The target is the small ribosomal subunit protein eS27 from Candidatus Thermoplasmatota, possibly just one domain of it: MGVKLPVKLEFQKFRGGDKVFLKLQCPECGAVNIVYNKASTVVTCRVCGAVLARPTGGKALIRGTVLEVLQ

The starting binder is a 121-residue nanobody: QVQLVESGGGLVQAGDSLRLSCAASGLTSSIIIDGWFRQAPGREREFVASINLGYGRTYGTDSVKGRFAISRDNAKNTMYLQMNSLKPEDTAVYYCAALVRISDYYEERYWGQGTQVTVSS

Predicted starting complex, target first:
């Protein structure tokens, strides 16, 4: 049994418009979530609870695949 | 660092129950989510169930809802997966995982070594 290294998981700002909703696919379980790009609270996946967005006072820090931008 | 050790796997018959345990040690105060994943032969690892350590909300994938229940003993830093009404389709190596917050920009996911669950028909 060797030492298991952790997997590093990065968050980043969406590189598009500010005041938009994002259809995100959760990177942990694949579920689709609707996340506001300027979320003011931590947003978690509805299926597995993984963090999808952290607030910054502006655009949130997002993790997941953006499937669609909703205006 | 966080270390995770699973136990409780085995060979059972369809309809049986098993309880898996995952004991966490090390710098466990930064864990935000504990969870279980499974991997069957020839398939990709898939999410099974998780528990948020903040307010204790639990989550589970559709195929196990109503059959599997996740819980945590915070004093022992141990997470449990109660698996009821087991089916041959539940046969897999079960891995516990911990999601650790490092900063607003980074998290780390730690994995256990896995425990085999085999359900015969």
């Amino acid at each position: 049994m060797g030492v298991k290294l952790p997997v590093k998981l990065e968050f980043q700002k969406f590189r598009g418009g500010d005041k938009v909703f994002l259809k995100l696919q959760c990177p942990e379980c694949g579920a689709v979530n609707i996340v506001y790009n300027k979320a003011s609270t931590v947003v978690t996946c509805r299926v597995c609870g993984a963090v999808l967005a952290r607030p910054t006072g502006g655009k949130a820090l997002i993790r997941g695949t953006v499937l669609e931008v909703l205006q | 660092q966080v270390q995770l050790v699973e136990s409780g796997g085995g060979l059972v018959q369809a309809g049986d129950s098993l309880r898996l345990s995952c004991a966490a040690s090390g710098l466990t105060s930064s864990i935000i989510i504990d969870g279980w994943f499974r991997q069957a032969p020839g398939r990709e690892r898939e999410f099974v169930a998780s528990i948020n350590l903040g307010y204790g909300r639990t989550y589970g994938t559709d195929s196990v809802k109503g059959r599997f229940a996740i819980s945590r003993d915070n004093a022992k830093n141990t997470m449990y997966l109660q698996m009821n009404s087991l089916k041959p389709e539940d046969t897999a190596v079960y891995y516990c995982a911990a999601l650790v917050r490092i900063s607003d920009y980074y998290e780390e996911r730690y994995w256990g070594q896995g425990t085999q669950v085999t359900v015969s028909s």

The site has two main parts. The nanobody's CDR3 loop runs along the target strand from Val7 to Glu10 and reaches the target's Phe11, Arg54 and Leu61. CDR1, CDR2 and the framework meet a target loop around Val47, Cys48 and Gly49. Residues are numbered sequentially along each chain, not by an antibody scheme.

Nothing here has been made or tested, so every structure and binding effect is a prediction. Each round alters the reference, meaning the best nanobody so far, and is compared with it.

## Round 1: Position 101

Q: What happens on changing arginine 101 to phenylalanine in CDR3?

A: The calculation strongly disfavors it. Arg101 packs against the target's Arg54 despite their shared positive charge. Phenylalanine removes that repulsion but hardly reaches Arg54, and the nanobody shifts position. Relieving a charge conflict may not pay when packing is lost with it.

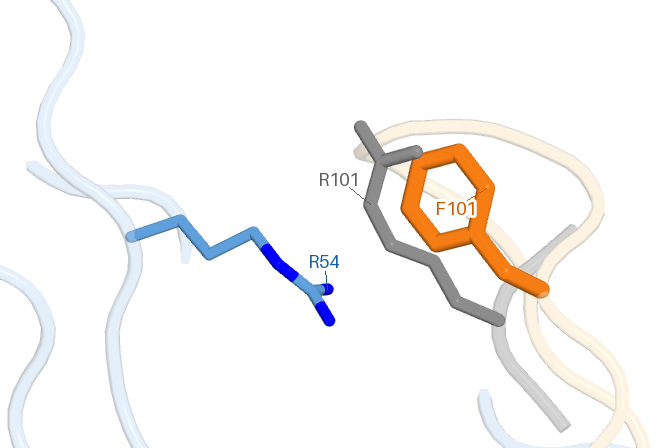
Arginine 101 to phenylalanine beside target Arg54, with the old side chain gray, the new one orange and target residues blue. In every panel, a dashed line is a polar contact in that particular model; the text goes by what most predictions agree on, which may be fewer bonds.

## Round 2: Position 59

Q: How does tyrosine 59 to lysine fare in CDR2?

A: It is predicted to destabilize the complex greatly. Tyr59 lies against the target's Val47, Cys48 and Gly49, and with lysine no reliable binding arrangement emerges. A flexible, charged chain is probably a poor replacement for a flat ring on this uncharged patch.

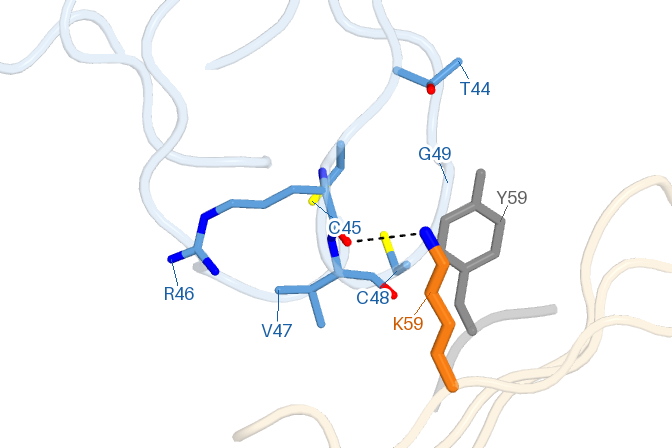
Tyrosine 59 to lysine, with target residues Thr44 through Gly49.

## Round 3: Position 50

Q: What about serine 50 to isoleucine, also in CDR2?

A: This is strongly disfavored by the calculation. Ser50 hydrogen-bonds to the backbone of target Cys48. Isoleucine is bulkier and has no hydroxyl, and either difference could explain why the variant cannot be placed with confidence.

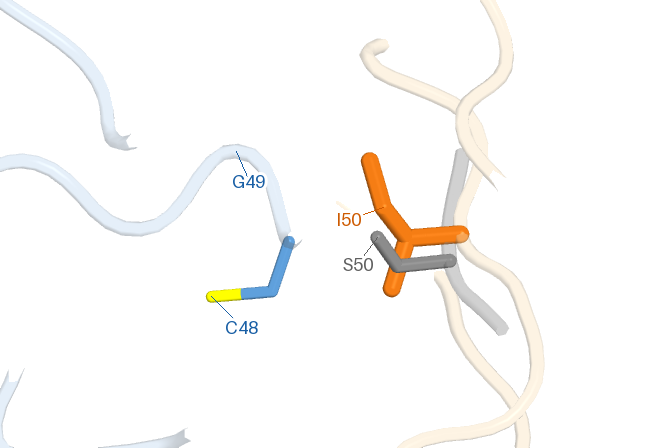
Serine 50 to isoleucine near target Cys48 and Gly49.

## Round 4: Position 108

Q: What comes of glutamate 108 to valine in CDR3?

A: A large destabilization is predicted. Glu108 rests against the target's Pro6, seemingly a reasonable partner for a hydrophobic residue, yet the valine variant has no dependable placement. That contact alone does not explain the result.

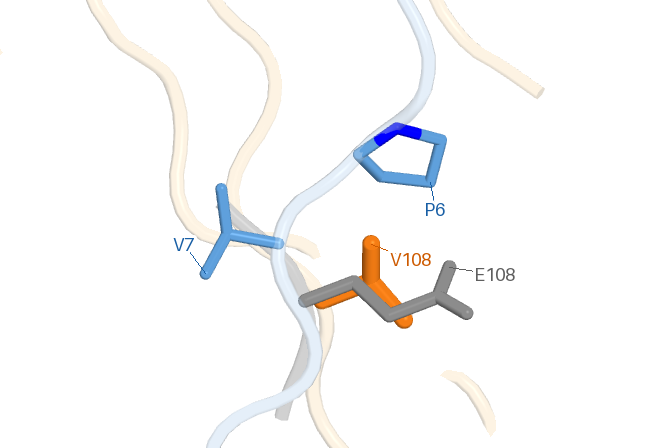
Glutamate 108 to valine, overlaid on the earlier pose, with target Pro6 and Val7.

## Round 5: Position 104

Q: How does aspartate 104 to tyrosine affect the complex?

A: The calculation favors it, and Tyr104 enters the reference. Aspartate only packs against the target's Arg54. Tyrosine keeps that packing, reaches target Leu61 and hydrogen-bonds to the backbone of target Pro55, while its own backbone bonds to Arg54. Elsewhere, the nanobody's Phe37 now meets target Glu28. A long ring with a polar tip seems to suit this mix of hydrophobic and polar partners.

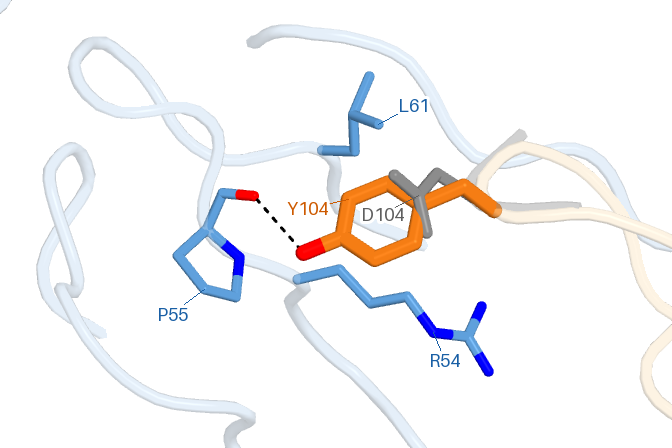
Aspartate 104 to tyrosine among target Arg54, Pro55 and Leu61.

## Round 6: Positions 59, 104 and 109

Q: What if we combine tyrosine 59 to tryptophan, tyrosine 104 to proline and arginine 109 to tyrosine?

A: The set is strongly disfavored by the calculation, and no trustworthy pose results. Tryptophan enlarges the ring facing target Val47 through Gly49, proline constrains the backbone and removes Tyr104's ring, and tyrosine cannot reproduce Arg109's salt bridge to target Glu28. Any of these could be responsible.

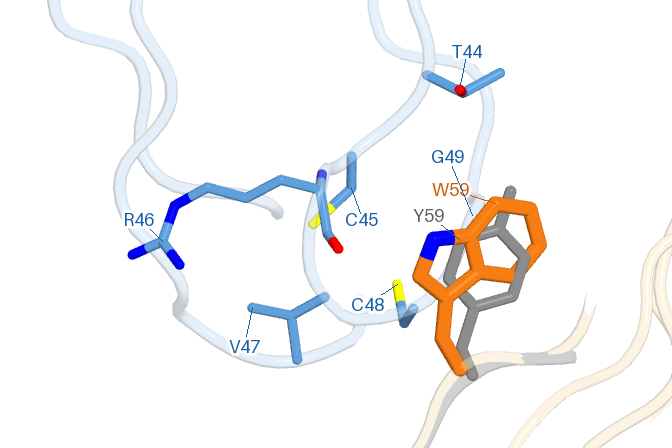
Tyrosine 59 to tryptophan, overlaid on the earlier pose, with target Thr44 through Gly49.

## Round 7: Positions 32, 33 and 106

Q: What is the joint effect of isoleucine 32 to proline, isoleucine 33 to tyrosine and tyrosine 106 to leucine?

A: Together they are predicted to stabilize the complex, and all are carried forward. In CDR1, Ile32 only grazes target Val51 and Arg54, and Pro32 makes no lasting contact. Tyr33 keeps isoleucine's packing on target Gly49 and Ala50, adding packing and a hydrogen bond at the Cys48 backbone. In CDR3, Leu106 touches target Lys8 and Glu10, where the reference's tyrosine touches only Lys8. The nanobody's Asn52 also gains a hydrogen bond to the Gly49 backbone. The credit cannot be assigned to any one substitution.

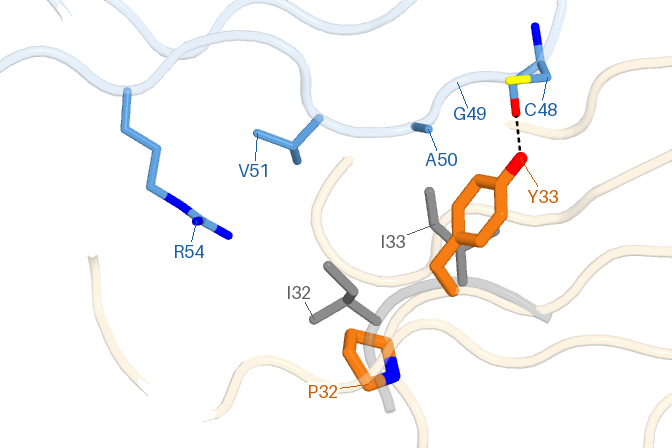
Isoleucine 33 to tyrosine and isoleucine 32 to proline, with target Cys48 through Val51 and Arg54.

## Round 8: Position 52

Q: What does asparagine 52 to aspartate do in CDR2?

A: It is predicted to destabilize the complex. Asn52 hydrogen-bonds to the backbone of target Gly49, whereas aspartate holds no steady contact. The shapes are similar, so the likely cause is trading an amide, which can donate a hydrogen bond, for a carboxylate, which cannot.

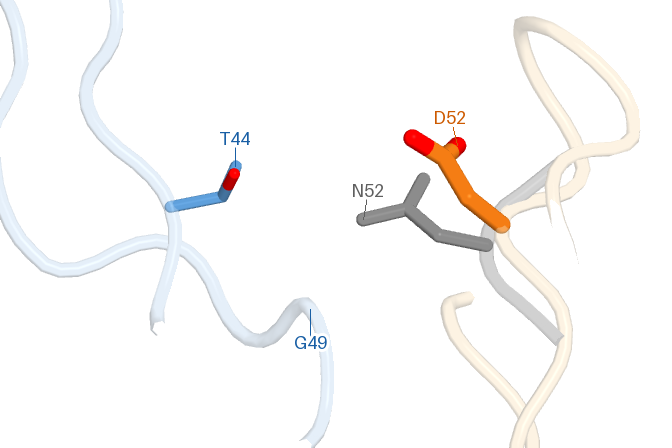
Asparagine 52 to aspartate near target Thr44 and Gly49.

## Round 9: Positions 33, 106 and 109

Q: How do tyrosine 33 to phenylalanine, leucine 106 to phenylalanine and arginine 109 to methionine fare together?

A: The calculation heavily disfavors them and finds no convincing placement. Position 33 loses the hydroxyl available to target Cys48, position 106 grows bulkier beside target Lys8 and Glu10, and position 109 loses the charge that pairs with target Glu28. The lost polar groups may matter, but their effects are not separated.

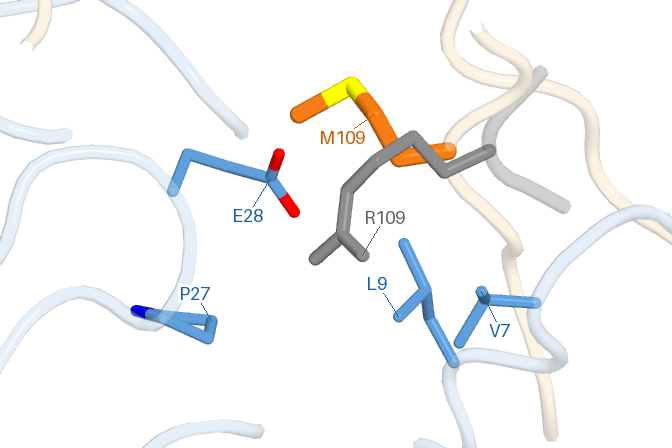
Arginine 109 to methionine, overlaid on the earlier pose, with target Val7, Leu9, Pro27 and Glu28.

## Round 10: Positions 33, 105 and 109

Q: And tyrosine 33 to arginine with tyrosine 105 to phenylalanine and arginine 109 to serine?

A: A large loss of stability is predicted. Arg33 forms a salt bridge with target Glu28 but gives up tyrosine's contacts with Cys48. Phe105 keeps the contacts with target Phe11 and Leu61. Ser109 retains the backbone bond to target Val7 but loses arginine's packing on Leu9 and its bridge to Glu28. The nanobody's Asn52 and Leu99 also let go of the target. The new salt bridge apparently cannot offset these losses.

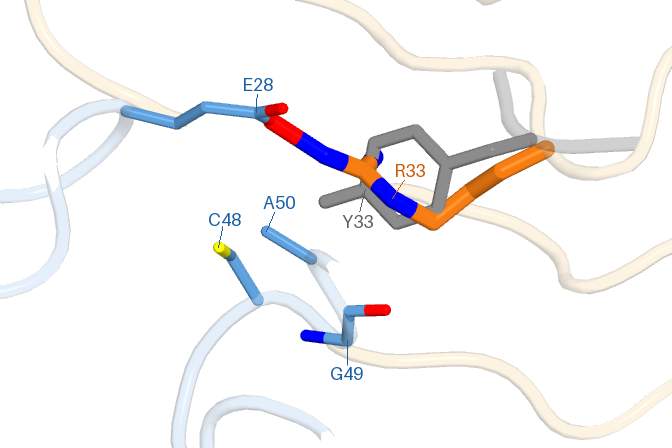
Tyrosine 33 to arginine, with target Glu28, Cys48, Gly49 and Ala50.

## Round 11: Position 50

Q: What is the effect of serine 50 to valine?

A: Valine is strongly disfavored by the calculation, leaving the binding arrangement uncertain. Though smaller than isoleucine, it is still branched and cannot make serine's hydrogen bond to target Cys48.

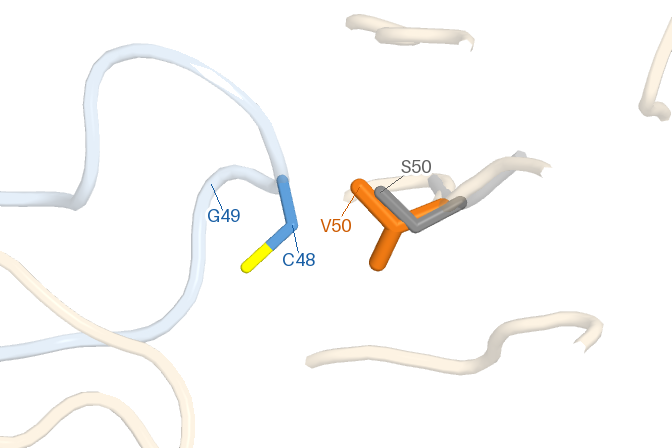
Serine 50 to valine, overlaid on the earlier pose, with target Cys48 and Gly49.

## Round 12: Position 50

Q: How about serine 50 to phenylalanine?

A: The complex is predicted to be greatly destabilized, with no reliable pose. Aromatic rings at nanobody positions 33 and 59 already lie against this target loop. Another probably crowds it, besides removing the hydroxyl that bonds to Cys48.

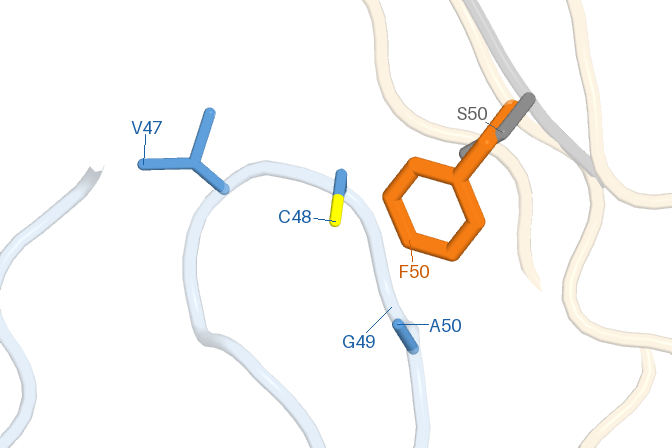
Serine 50 to phenylalanine, overlaid on the earlier pose, with target Val47 through Ala50.

## Round 13: Position 108

Q: What follows from glutamate 108 to arginine?

A: The calculation disfavors it by a wide margin and cannot settle on a placement. Glu108 packs on target Pro6, with target Lys8 nearby. Arginine and valine both remove the negative charge, which suggests that it matters here.

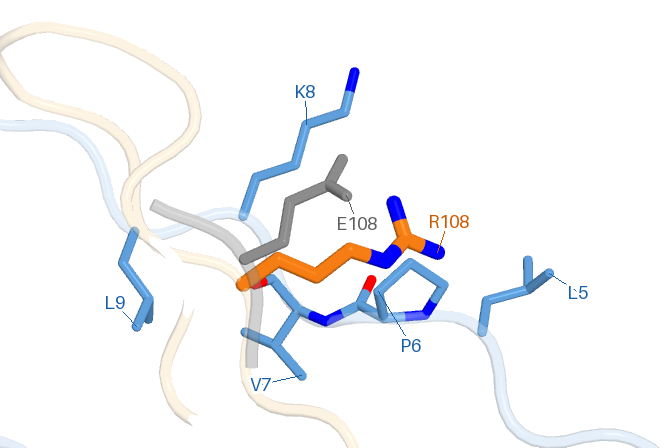
Glutamate 108 to arginine, overlaid on the earlier pose, with target Leu5 through Leu9.

## Round 14: Position 105

Q: What does tyrosine 105 to methionine change?

A: Predicted stability is essentially unchanged, and the reference keeps tyrosine. Both residues pack on target Leu61 and form a backbone-to-backbone hydrogen bond with target Phe11. That bond needs no particular side chain, and methionine seems to supply enough hydrophobic surface for the packing.

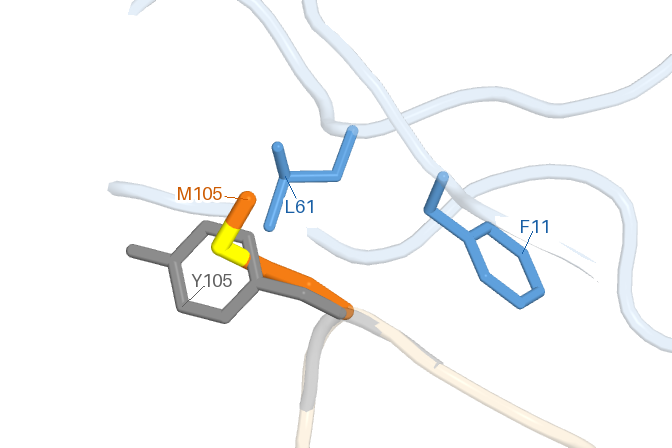
Tyrosine 105 to methionine beside target Phe11 and Leu61.

## Round 15: Position 108

Q: How is glutamate 108 to methionine received?

A: It is strongly disfavored by the calculation, again without a dependable pose. Methionine is close to glutamate in length and could in principle pack on target Pro6, so the result points further toward a need for the carboxylate.

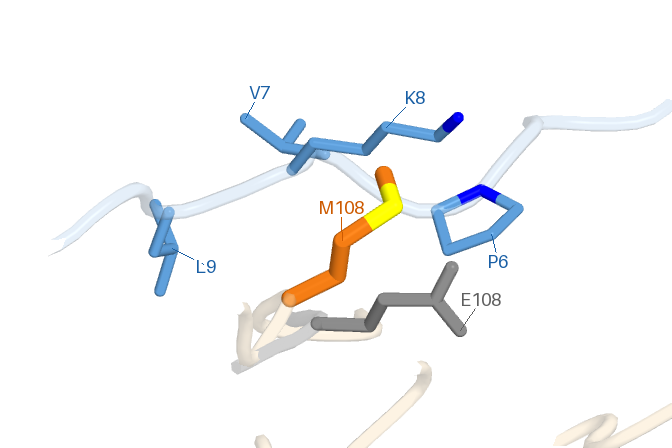
Glutamate 108 to methionine, overlaid on the earlier pose, with target Pro6 through Leu9.

## Round 16: Position 101

Q: What results from arginine 101 to serine?

A: Severe destabilization is predicted, and the variant has no credible placement. In this reference, Arg101's only notable relation to the target is its like charge near Arg54, so the contacts do not explain the loss. Since phenylalanine also fares badly, arginine may help shape CDR3.

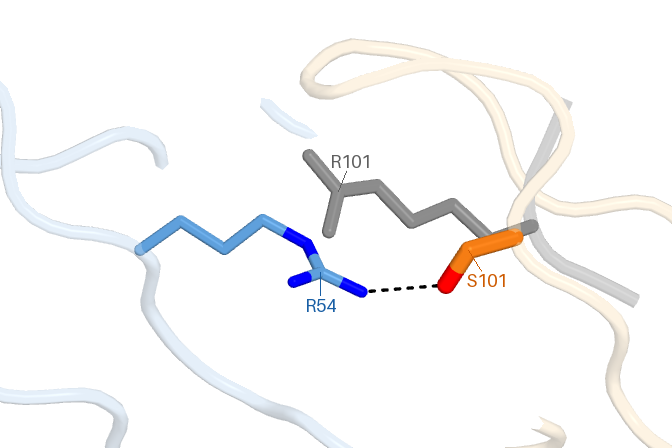
Arginine 101 to serine near target Arg54.

## Round 17: Position 32

Q: What happens with proline 32 to glutamate?

A: The substitution is favored by the calculation and joins the reference. Proline has no steady target contact, while glutamate forms a salt bridge with target Arg54. The nanobody's Arg101 packs on Arg54 again, perhaps because the added negative charge eases their repulsion. The gain comes even though Tyr33 loses its hydrogen bond to target Cys48.

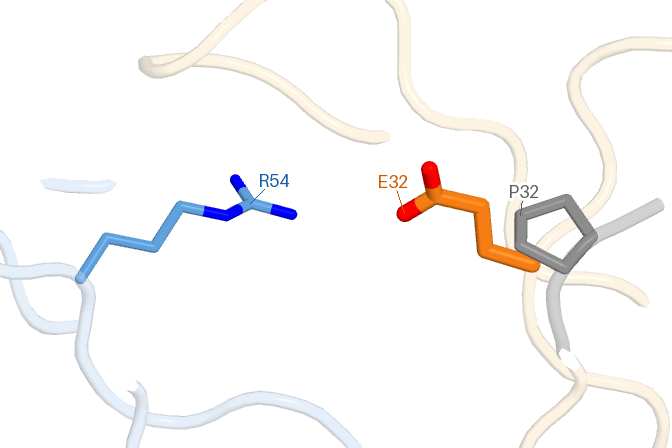
Proline 32 to glutamate beside target Arg54.

## Round 18: Position 50

Q: What does serine 50 to glutamate bring?

A: The calculation strongly disfavors it and yields no reliable arrangement. Glutamate is polar, but it is longer than serine and cannot donate a hydrogen bond to the target's Cys48 backbone. Every replacement tried here adds bulk and removes the hydroxyl, so either could be the cause.

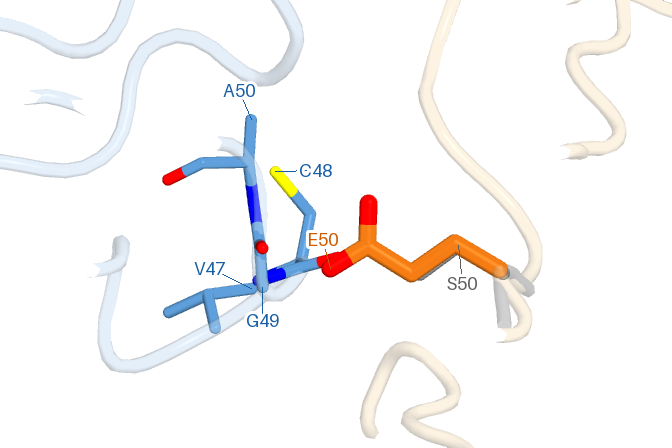
Serine 50 to glutamate, overlaid on the earlier pose, with target Val47 through Ala50.

## Round 19: Positions 104, 106 and 107

Q: What is the outcome of tyrosine 104 to glutamate, leucine 106 to glycine and glutamate 107 to arginine?

A: The combination is predicted to destabilize the complex greatly, and the nanobody sits differently. Positions 104 and 106 lose all steady target contact. Glu107 pairs its backbone with target Leu9, packs on Leu9 and Phe11, and forms salt bridges with Arg54 and Arg63. Arg107 instead touches target Val42 and bonds to Arg54 through its backbone. Charge reversal beside these arginines is a plausible cause, but so is the lost packing.

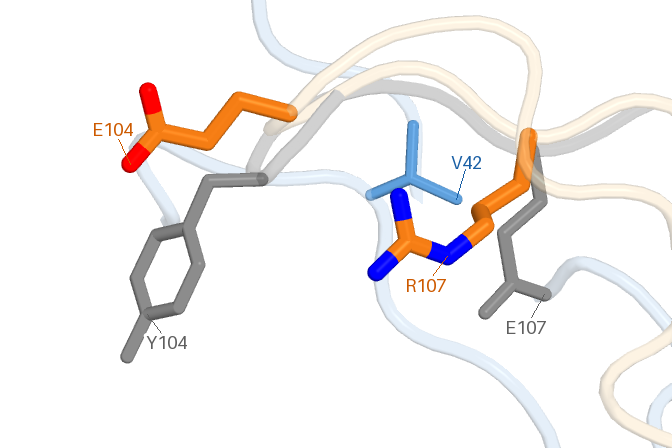
Glutamate 107 to arginine and tyrosine 104 to glutamate, with target Val42 and the old binder overlaid on the new pose.

## What this target wants

The best design is the reference from round 17: QVQLVESGGGLVQAGDSLRLSCAASGLTSSIEYDGWFRQAPGREREFVASINLGYGRTYGTDSVKGRFAISRDNAKNTMYLQMNSLKPEDTAVYYCAALVRISYYLEERYWGQGTQVTVSS

It differs from the start at Glu32, Tyr33, Tyr104 and Leu106. The calculation strongly favors it over the starting nanobody and models its interface with confidence.

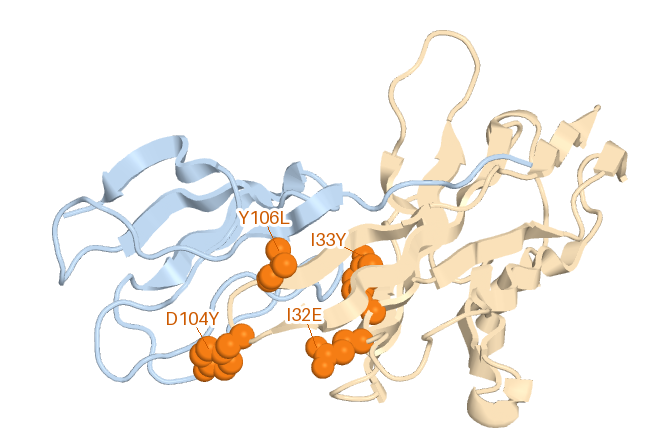
The final complex, with the target pale blue, the binder pale orange and side chains that differ from the start as orange spheres.

Along the target strand, the predictions favor a CDR3 whose backbone pairs with the target through positions 105, 107 and 109. Position 105 accepts tyrosine or methionine against target Leu61. Glu108 is preferred over every replacement tried, and in the final model it forms a salt bridge with target Lys8. Glu107 and Arg109 also make salt bridges, though they are only ever changed alongside other residues.

Around the target's Arg54, the predictions favor a negative charge at position 32 and tyrosine at 104, with Arg101 retained despite its like charge. At the target's Cys48 loop, they favor aromatic packing from Tyr59 and probably Tyr33, with small, neutral hydrogen-bond donors at Ser50 and Asn52.

The changes to avoid, by these calculations, are larger side chains at 50, aspartate at 52, lysine at 59, and removal of the charge at 101 or 108.